A binder at this site has to accommodate exposed tryptophan and histidine rings, which are costly to leave in water, alongside charged side chains, which are costly to take out of it. The target is a barstar (barnase inhibitor) domain-containing protein from Acetobacteraceae, possibly represented by one domain only, and the binder is a nanobody. All structures and shifts in binding described here come from computation, not measurement.

Target sequence: MPLTLVVHDLDMPGTATSPDALRAFHDAIWELAPTHWHVSSCSVLLNTSVSPTYLRDVLVRALGRAGGTPGLMLVTRVSDNAAWCGLPAEGEQWLRATVE

Starting nanobody: QVQLQESGGGLVQAGGSLRLSCAASGSVSSNAEFGWYRQAPGKQRELLASITSDGRTDYADSVKDRFTISRDNAKNTVYLQINSLKPEDTAVYYCNSRDSTTGKPAKQYWGQGTQVTVSS

Predicted starting complex, target first:
Amino acid sequence: MPLTLVVHDLDMPGTATSPDALRAFHDAIWELAPTHWHVSSCSVLLNTSVSPTYLRDVLVRALGRAGGTPGLMLVTRVSDNAAWCGLPAEGEQWLRATVE
Amino acid sequence: QVQLQESGGGLVQAGGSLRLSCAASGSVSSNAEFGWYRQAPGKQRELLASITSDGRTDYADSVKDRFTISRDNAKNTVYLQINSLKPEDTAVYYCNSRDSTTGKPAKQYWGQGTQVTVSS
Repeated sequence: MPLTLVVHDLDMPGTATSPDALRAFHDAIWELAPTHWHVSSCSVLLNTSVSPTYLRDVLVRALGRAGGTPGLMLVTRVSDNAAWCGLPAEGEQWLRATVE
Repeated sequence: QVQLQESGGGLVQAGGSLRLSCAASGSVSSNAEFGWYRQAPGKQRELLASITSDGRTDYADSVKDRFTISRDNAKNTVYLQINSLKPEDTAVYYCNSRDSTTGKPAKQYWGQGTQVTVSS
């Protein structure tokens, strides 16, 4: 199952994303990819077969139903040509099992 | 690992009430969110209610006025009070725990379920 990265601004300090909108976003992620990892407050890796376009549309729509909108959202596949550093051990193991 | 055990189900007449319990044991995260779901035969499992670690609740529209979720963090136990029961509420009721704490892979656990049967 492909790995997909979502980068967003929903949980930035000083951002006015409501708790309801943030919850709708997280609920949509659980529905689409129970296997996922919030690498940071503004990024999530999802193990999902849906396209990046479809994933973006579902996430934006879920936010909209709860009165929210992202300032930005980038959705892209993670390929076998990825590199990393500074990840916690559990996260690195998760990535190696998925990418390599 | 987290184990979830539901109890409190049974046979009840329409208009009656039950209190379901979900006892969580093991390495329960302080950030864990809990939810109650149900699944009737031949139907998809549906979310009924959820409660965050700080006590914020959310309900499906279909049960909003009849069901109440609560938690006792000292006992690691989550409750679902289900009132004014209808035959349509007949289902297996499941407890769920979710933890998507930033910095580690998300984890989800399910209980075995407890049967609620509402006779007309």

Numbering runs sequentially along each chain and follows no antibody scheme. Initially, nanobody E33 in CDR1 and S50 in CDR2 meet target R23, while nanobody R56 pairs with target D20. CDR3 lies across target W30, the strand from H36 to S40, and helical residues E90, G91 and W94. Each round alters the nanobody and is compared with the best design so far.

Round 1 makes the change P105F in CDR3, where the proline packs against target W37, E90, G91 and W94. The variant scores far below the starting design. No reliable bound arrangement emerges, perhaps because phenylalanine is too bulky here or because the loop needs proline's backbone constraint.

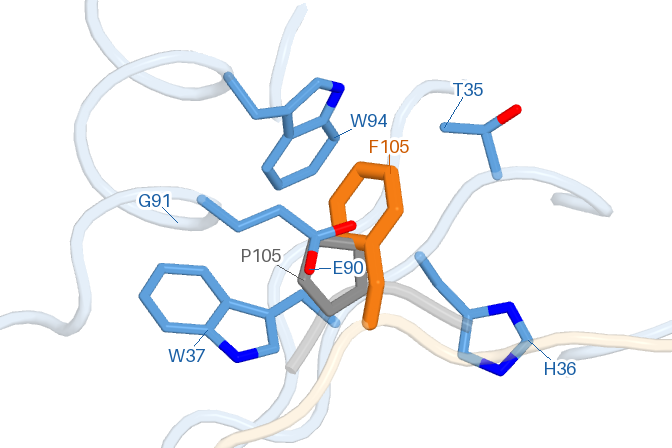
P105F near target W37, E90, G91 and W94, with the old side chain gray, the new one orange and target residues blue. Here and below, any dashes link polar atoms that lie close in one sampled model; the text counts only contacts that most of the models share.

Round 2 combines R98K, D99Y and T102S in CDR3. R98 rests on target W30, D99 only grazes it, and T102 lies against target H38 and S40. Together the changes are predicted to diminish binding. The complex cannot be modelled with confidence, and no single change can be blamed.

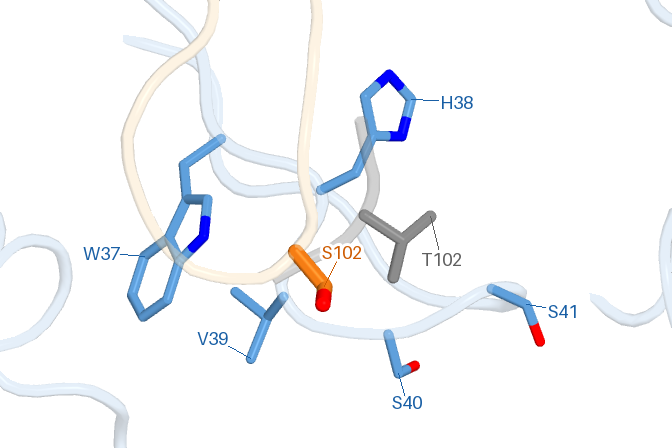
T102S beside the target stretch from W37 to S41.

Round 3 introduces D58Y in CDR2 with D99L and K104T in CDR3. D58 has no lasting target contact, D99 skims target W30, and K104 brushes target W37, H38 and E90. This combination scores above the starting design and is carried forward. Y58 now packs on target R23, while L99 and T104 remain peripheral. Nanobody S100 gains a hydrogen bond to target H36 and nanobody T102 one to target W37, although nanobody G103 loses its backbone bond to target H38. Nanobody E33 also no longer sits near the like-charged target D27. Tyrosine offers arginine a broad surface, but the credit belongs to the three changes jointly.

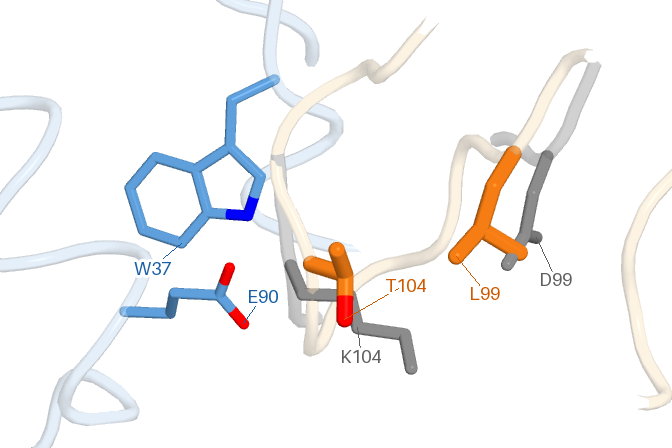
K104T and D99L, shown with target W37 and E90.

In round 4, G103I replaces a CDR3 glycine that makes only glancing contact with target P88 and E90. The change is expected to enhance affinity and is kept. Isoleucine packs against target P88, plausibly supplying a nonpolar contact that glycine cannot.

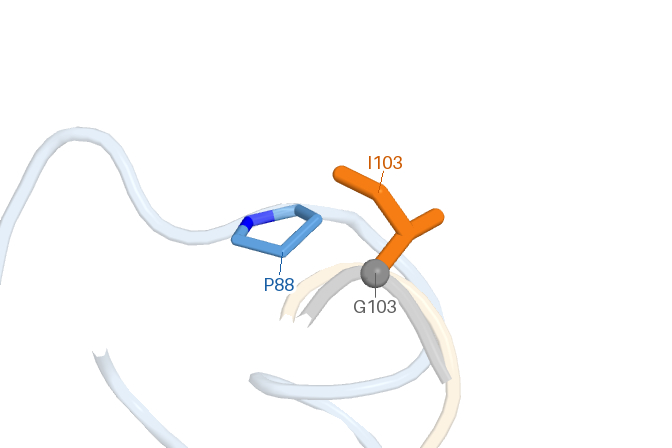
G103I next to target P88.

Round 5 tests P105L, at the proline seated among target W37, E90, G91 and W94. The result scores below the best design so far. Leucine still reaches both tryptophans but exchanges target E90 and G91 for T35 and H36. Nanobody T102 picks up target V39, while nanobody S100 loses target W30 and H36, which suggests that the loop has shifted.

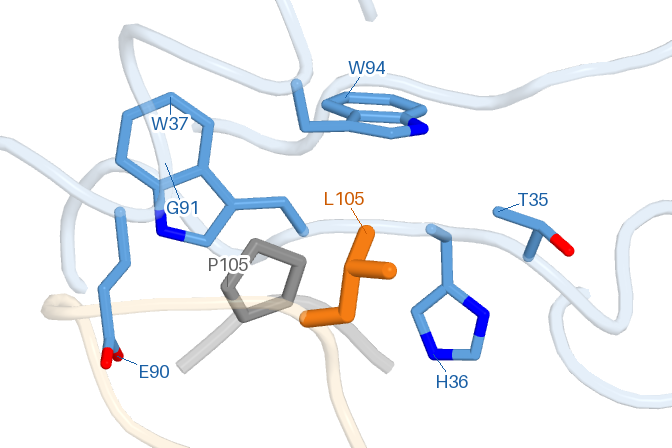
P105L among target T35, H36, W37, E90, G91 and W94.

Round 6 shortens a CDR1 side chain with E33D; by this stage the glutamate has no persistent target contact. The change is predicted to boost binding and joins the design. Aspartate finds no steady partner either, though nanobody R56 now packs on target P19. Any benefit is presumably indirect, and the contacts do not establish its cause.

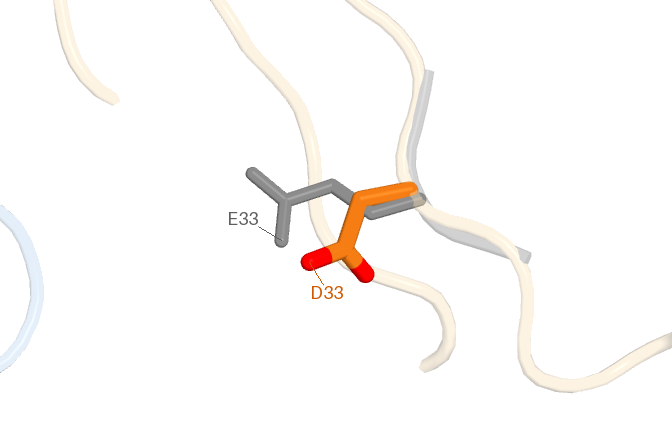
E33D, with no target residue close enough to draw.

Round 7 applies Y58V to the tyrosine lying against target R23. Affinity is expected to fall. Valine still touches that arginine, but nanobody R56 leaves target P19, and a salt bridge that nanobody R98 now makes to target D27 is lost. The larger ring may help hold this side of the interface in position.

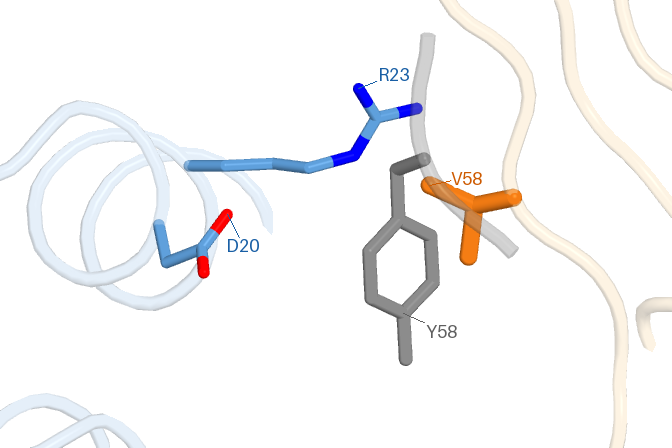
Y58V with target D20 and R23.

Round 8 makes S100V in CDR3, where serine packs on target W30 and hydrogen-bonds to target H36. The variant scores below the best design so far. Valine, which lacks a hydroxyl, packs on target H38 instead. Neighboring contacts rearrange: nanobody I103 gains a backbone bond to target G91, for example, while nanobody P105 loses target E90. These exchanges apparently do not make up for the small, polar serine.

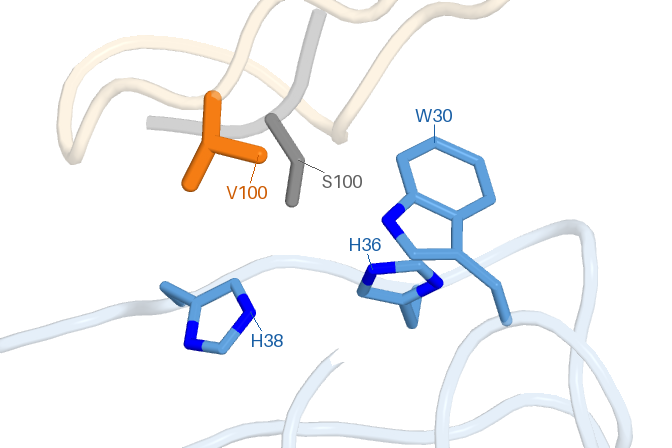
S100V near target W30, H36 and H38.

Round 9 tries L99I, at a leucine that scarcely reaches target W30. Predicted binding is essentially unchanged, and leucine stays. Isoleucine is equally peripheral, and a hydrogen bond from nanobody T104 to target E90 disappears without evident cost. The two similarly sized aliphatic residues seem interchangeable here.

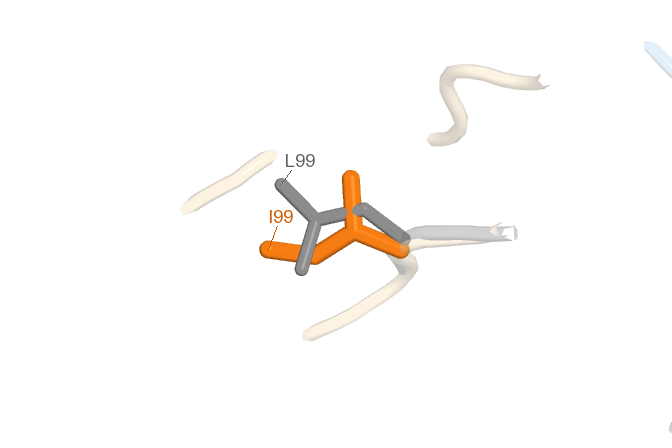
L99I, with no target residue within drawing distance.

Round 10 groups Y58E, L99I and T104I. Y58 packs on target R23, L99 grazes target W30, and T104 hydrogen-bonds to target E90. The set is expected to reduce affinity. E58 forms a salt bridge with target R23 but also approaches the negatively charged target D20, and I104 keeps only faint contacts. Nanobody R56 loses target P19, and nanobody R98 its bridge to target D27. Repulsion may offset the new ion pair, although the effects of positions 58 and 104 cannot be separated.

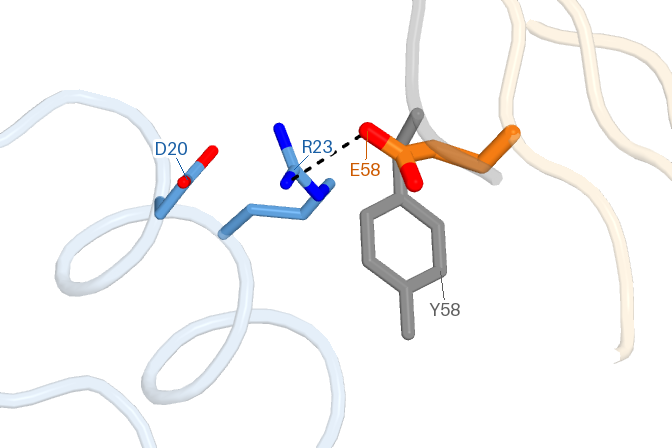
Y58E alongside target D20 and R23.

Round 11 examines I103H; the isoleucine now only skims target W37, P88, E90 and G91. The variant scores about level with the best design so far, which retains isoleucine. Histidine packs on target P88, so this position may ask more for some bulk than for a particular chemistry.

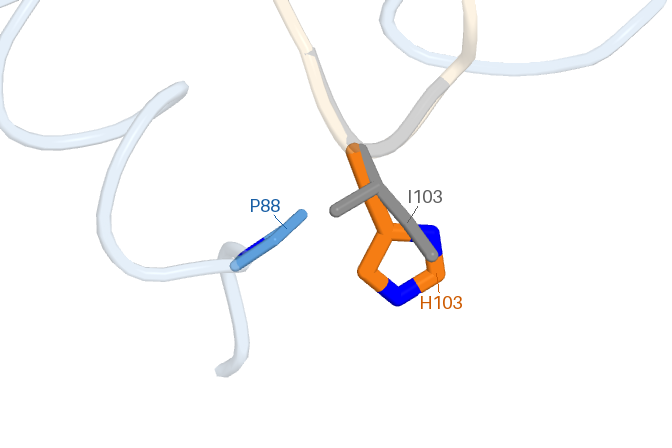
I103H beside target P88.

In round 12, R98N replaces the arginine that bridges to target D27 and rests on target W30. The change is predicted to diminish binding. Asparagine keeps the tryptophan contact, but it is too short and too neutral to reproduce the salt bridge, which is the likely cost. Nanobody R56 also loses target P19.

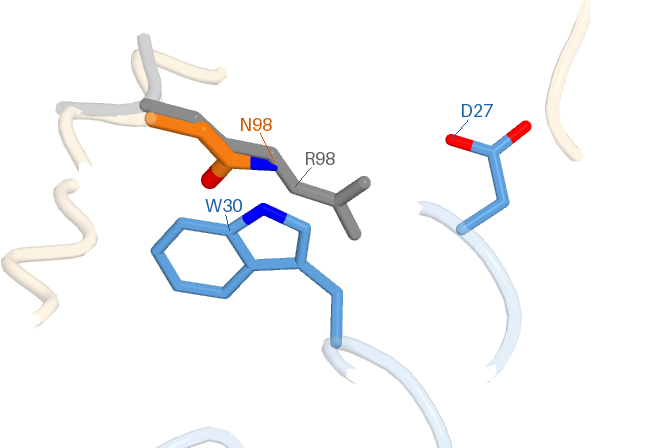
R98N with target D27 and W30.

Round 13 brings together L99M, T104V and P105I. L99 lightly touches target W30, T104 hydrogen-bonds to target E90, and P105 packs on target W37, E90, G91 and W94. A large reduction in affinity is expected. M99 stays peripheral, V104 packs on target E90, and I105 makes a backbone bond to that glutamate but loses target G91. Nanobody S100 parts from target W30 and H36, as it does with P105L, making the loss of proline a plausible but unisolated cause.

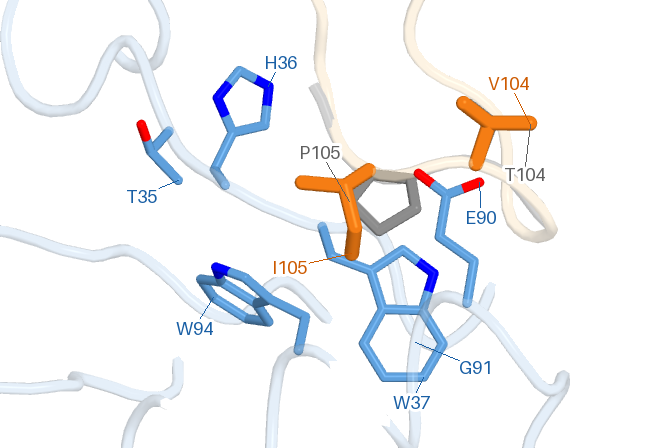
P105I and T104V near target W37, E90, G91 and W94.

Round 14 places a positive charge with P105R, where proline contacts target E90 as well as W37, G91 and W94. The variant scores below the best design so far. Arginine forms no salt bridge and merely brushes target T35, H36, W37 and W94. Despite new backbone bonds nearby, nanobody S100 again loses both of its partners, consistent with proline setting the shape of the loop.

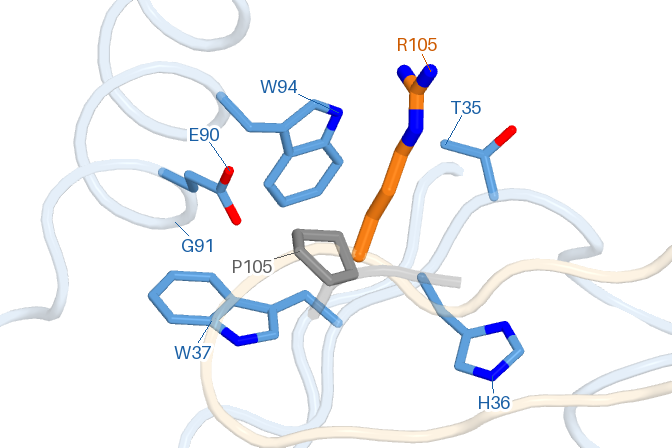
P105R with target T35, H36, W37, E90, G91 and W94.

Round 15 restores the starting residue with Y58D, replacing the ring that packs on target R23. This is predicted to diminish binding. Aspartate touches the arginine without forming a salt bridge, and nanobody R98 loses its bridge to target D27. Taken with valine, the result suggests that the tyrosine itself contributes.

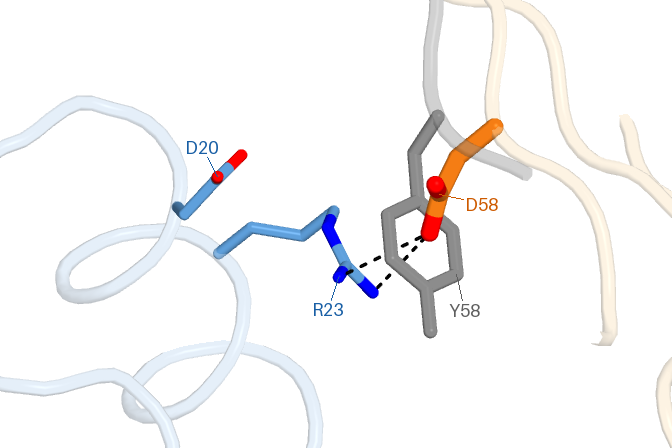
Y58D near target D20 and R23.

Round 16 removes a side chain with L99G, at the leucine that just grazes target W30. The variant scores far below the best design so far. Glycine is similarly marginal to the interface, but neighboring S100 loses its packing on target W30 and its bond to target H36. Leucine probably supports the loop's conformation, which flexible glycine would loosen.

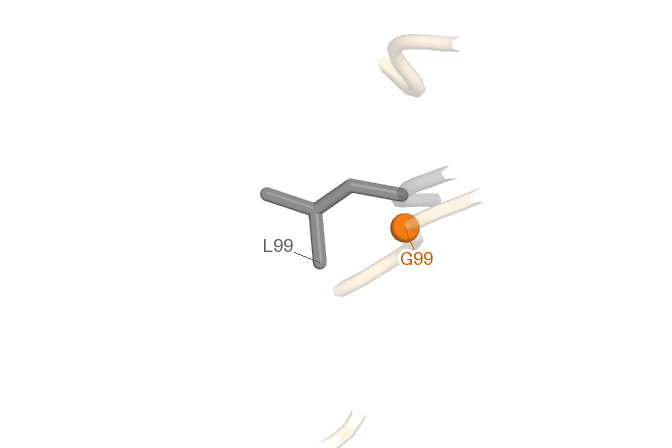
L99G, with no target residue near enough to show.

Round 17 combines L99Y, T101P and A106Y in CDR3. L99 skims target W30 and T101 skims target W37 and H38, while A106 packs on target W30 and H36 and shares a backbone hydrogen bond with the latter. Binding is predicted to diminish sharply. No dependable model of the complex results. Crowding at position 106 or a distorted backbone at 101 could be responsible, but neither is tested alone.

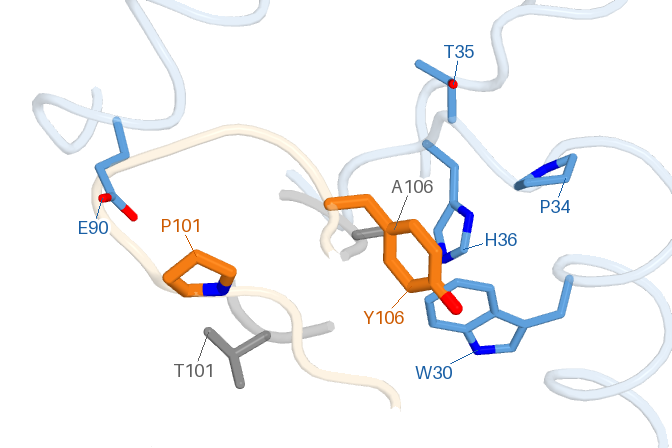
A106Y and T101P overlaid on the earlier design's pose, with target W30, P34, T35, H36 and E90.

The best design overall is the one from round 6, carrying E33D, D58Y, D99L, G103I and K104T. It scores far above the start, and its interface is modelled with confidence.

Final nanobody: QVQLQESGGGLVQAGGSLRLSCAASGSVSSNADFGWYRQAPGKQRELLASITSDGRTYYADSVKDRFTISRDNAKNTVYLQINSLKPEDTAVYYCNSRLSTTITPAKQYWGQGTQVTVSS

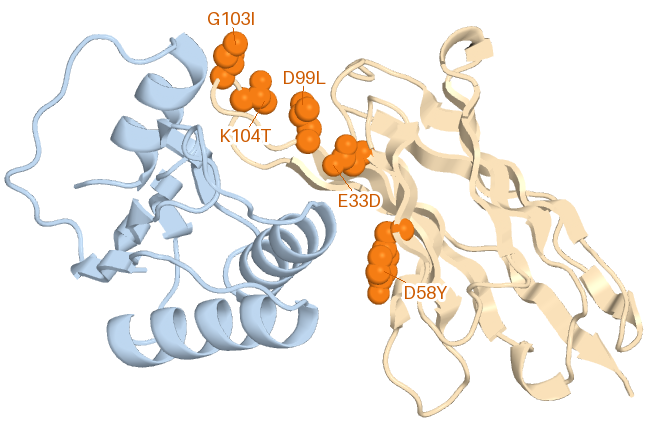
The final complex, with the target pale blue, the nanobody pale orange and side chains that differ from the start as orange spheres.

For this target, the predictions favor a well-supported CDR3 spread across the exposed aromatic residues. It wants proline at nanobody position 105 against target W37 and W94, serine at 100 for target W30 and H36, and arginine at 98 to reach target D27 while resting on W30. Nanobody T102 and A106 hold the target strand, T104 bonds to target E90, and Q108 adds packing on target W30, though none of these is tested individually. Leucine or isoleucine suits position 99, and isoleucine or histidine suits 103. Outside CDR3, the predictions prefer tyrosine at 58 against target R23 and, for unclear reasons, aspartate over glutamate at 33. They argue against replacing P105, putting glycine at 99 or valine at 100, giving up the salt bridge at 98, and trading the ring at 58 for a small or acidic side chain.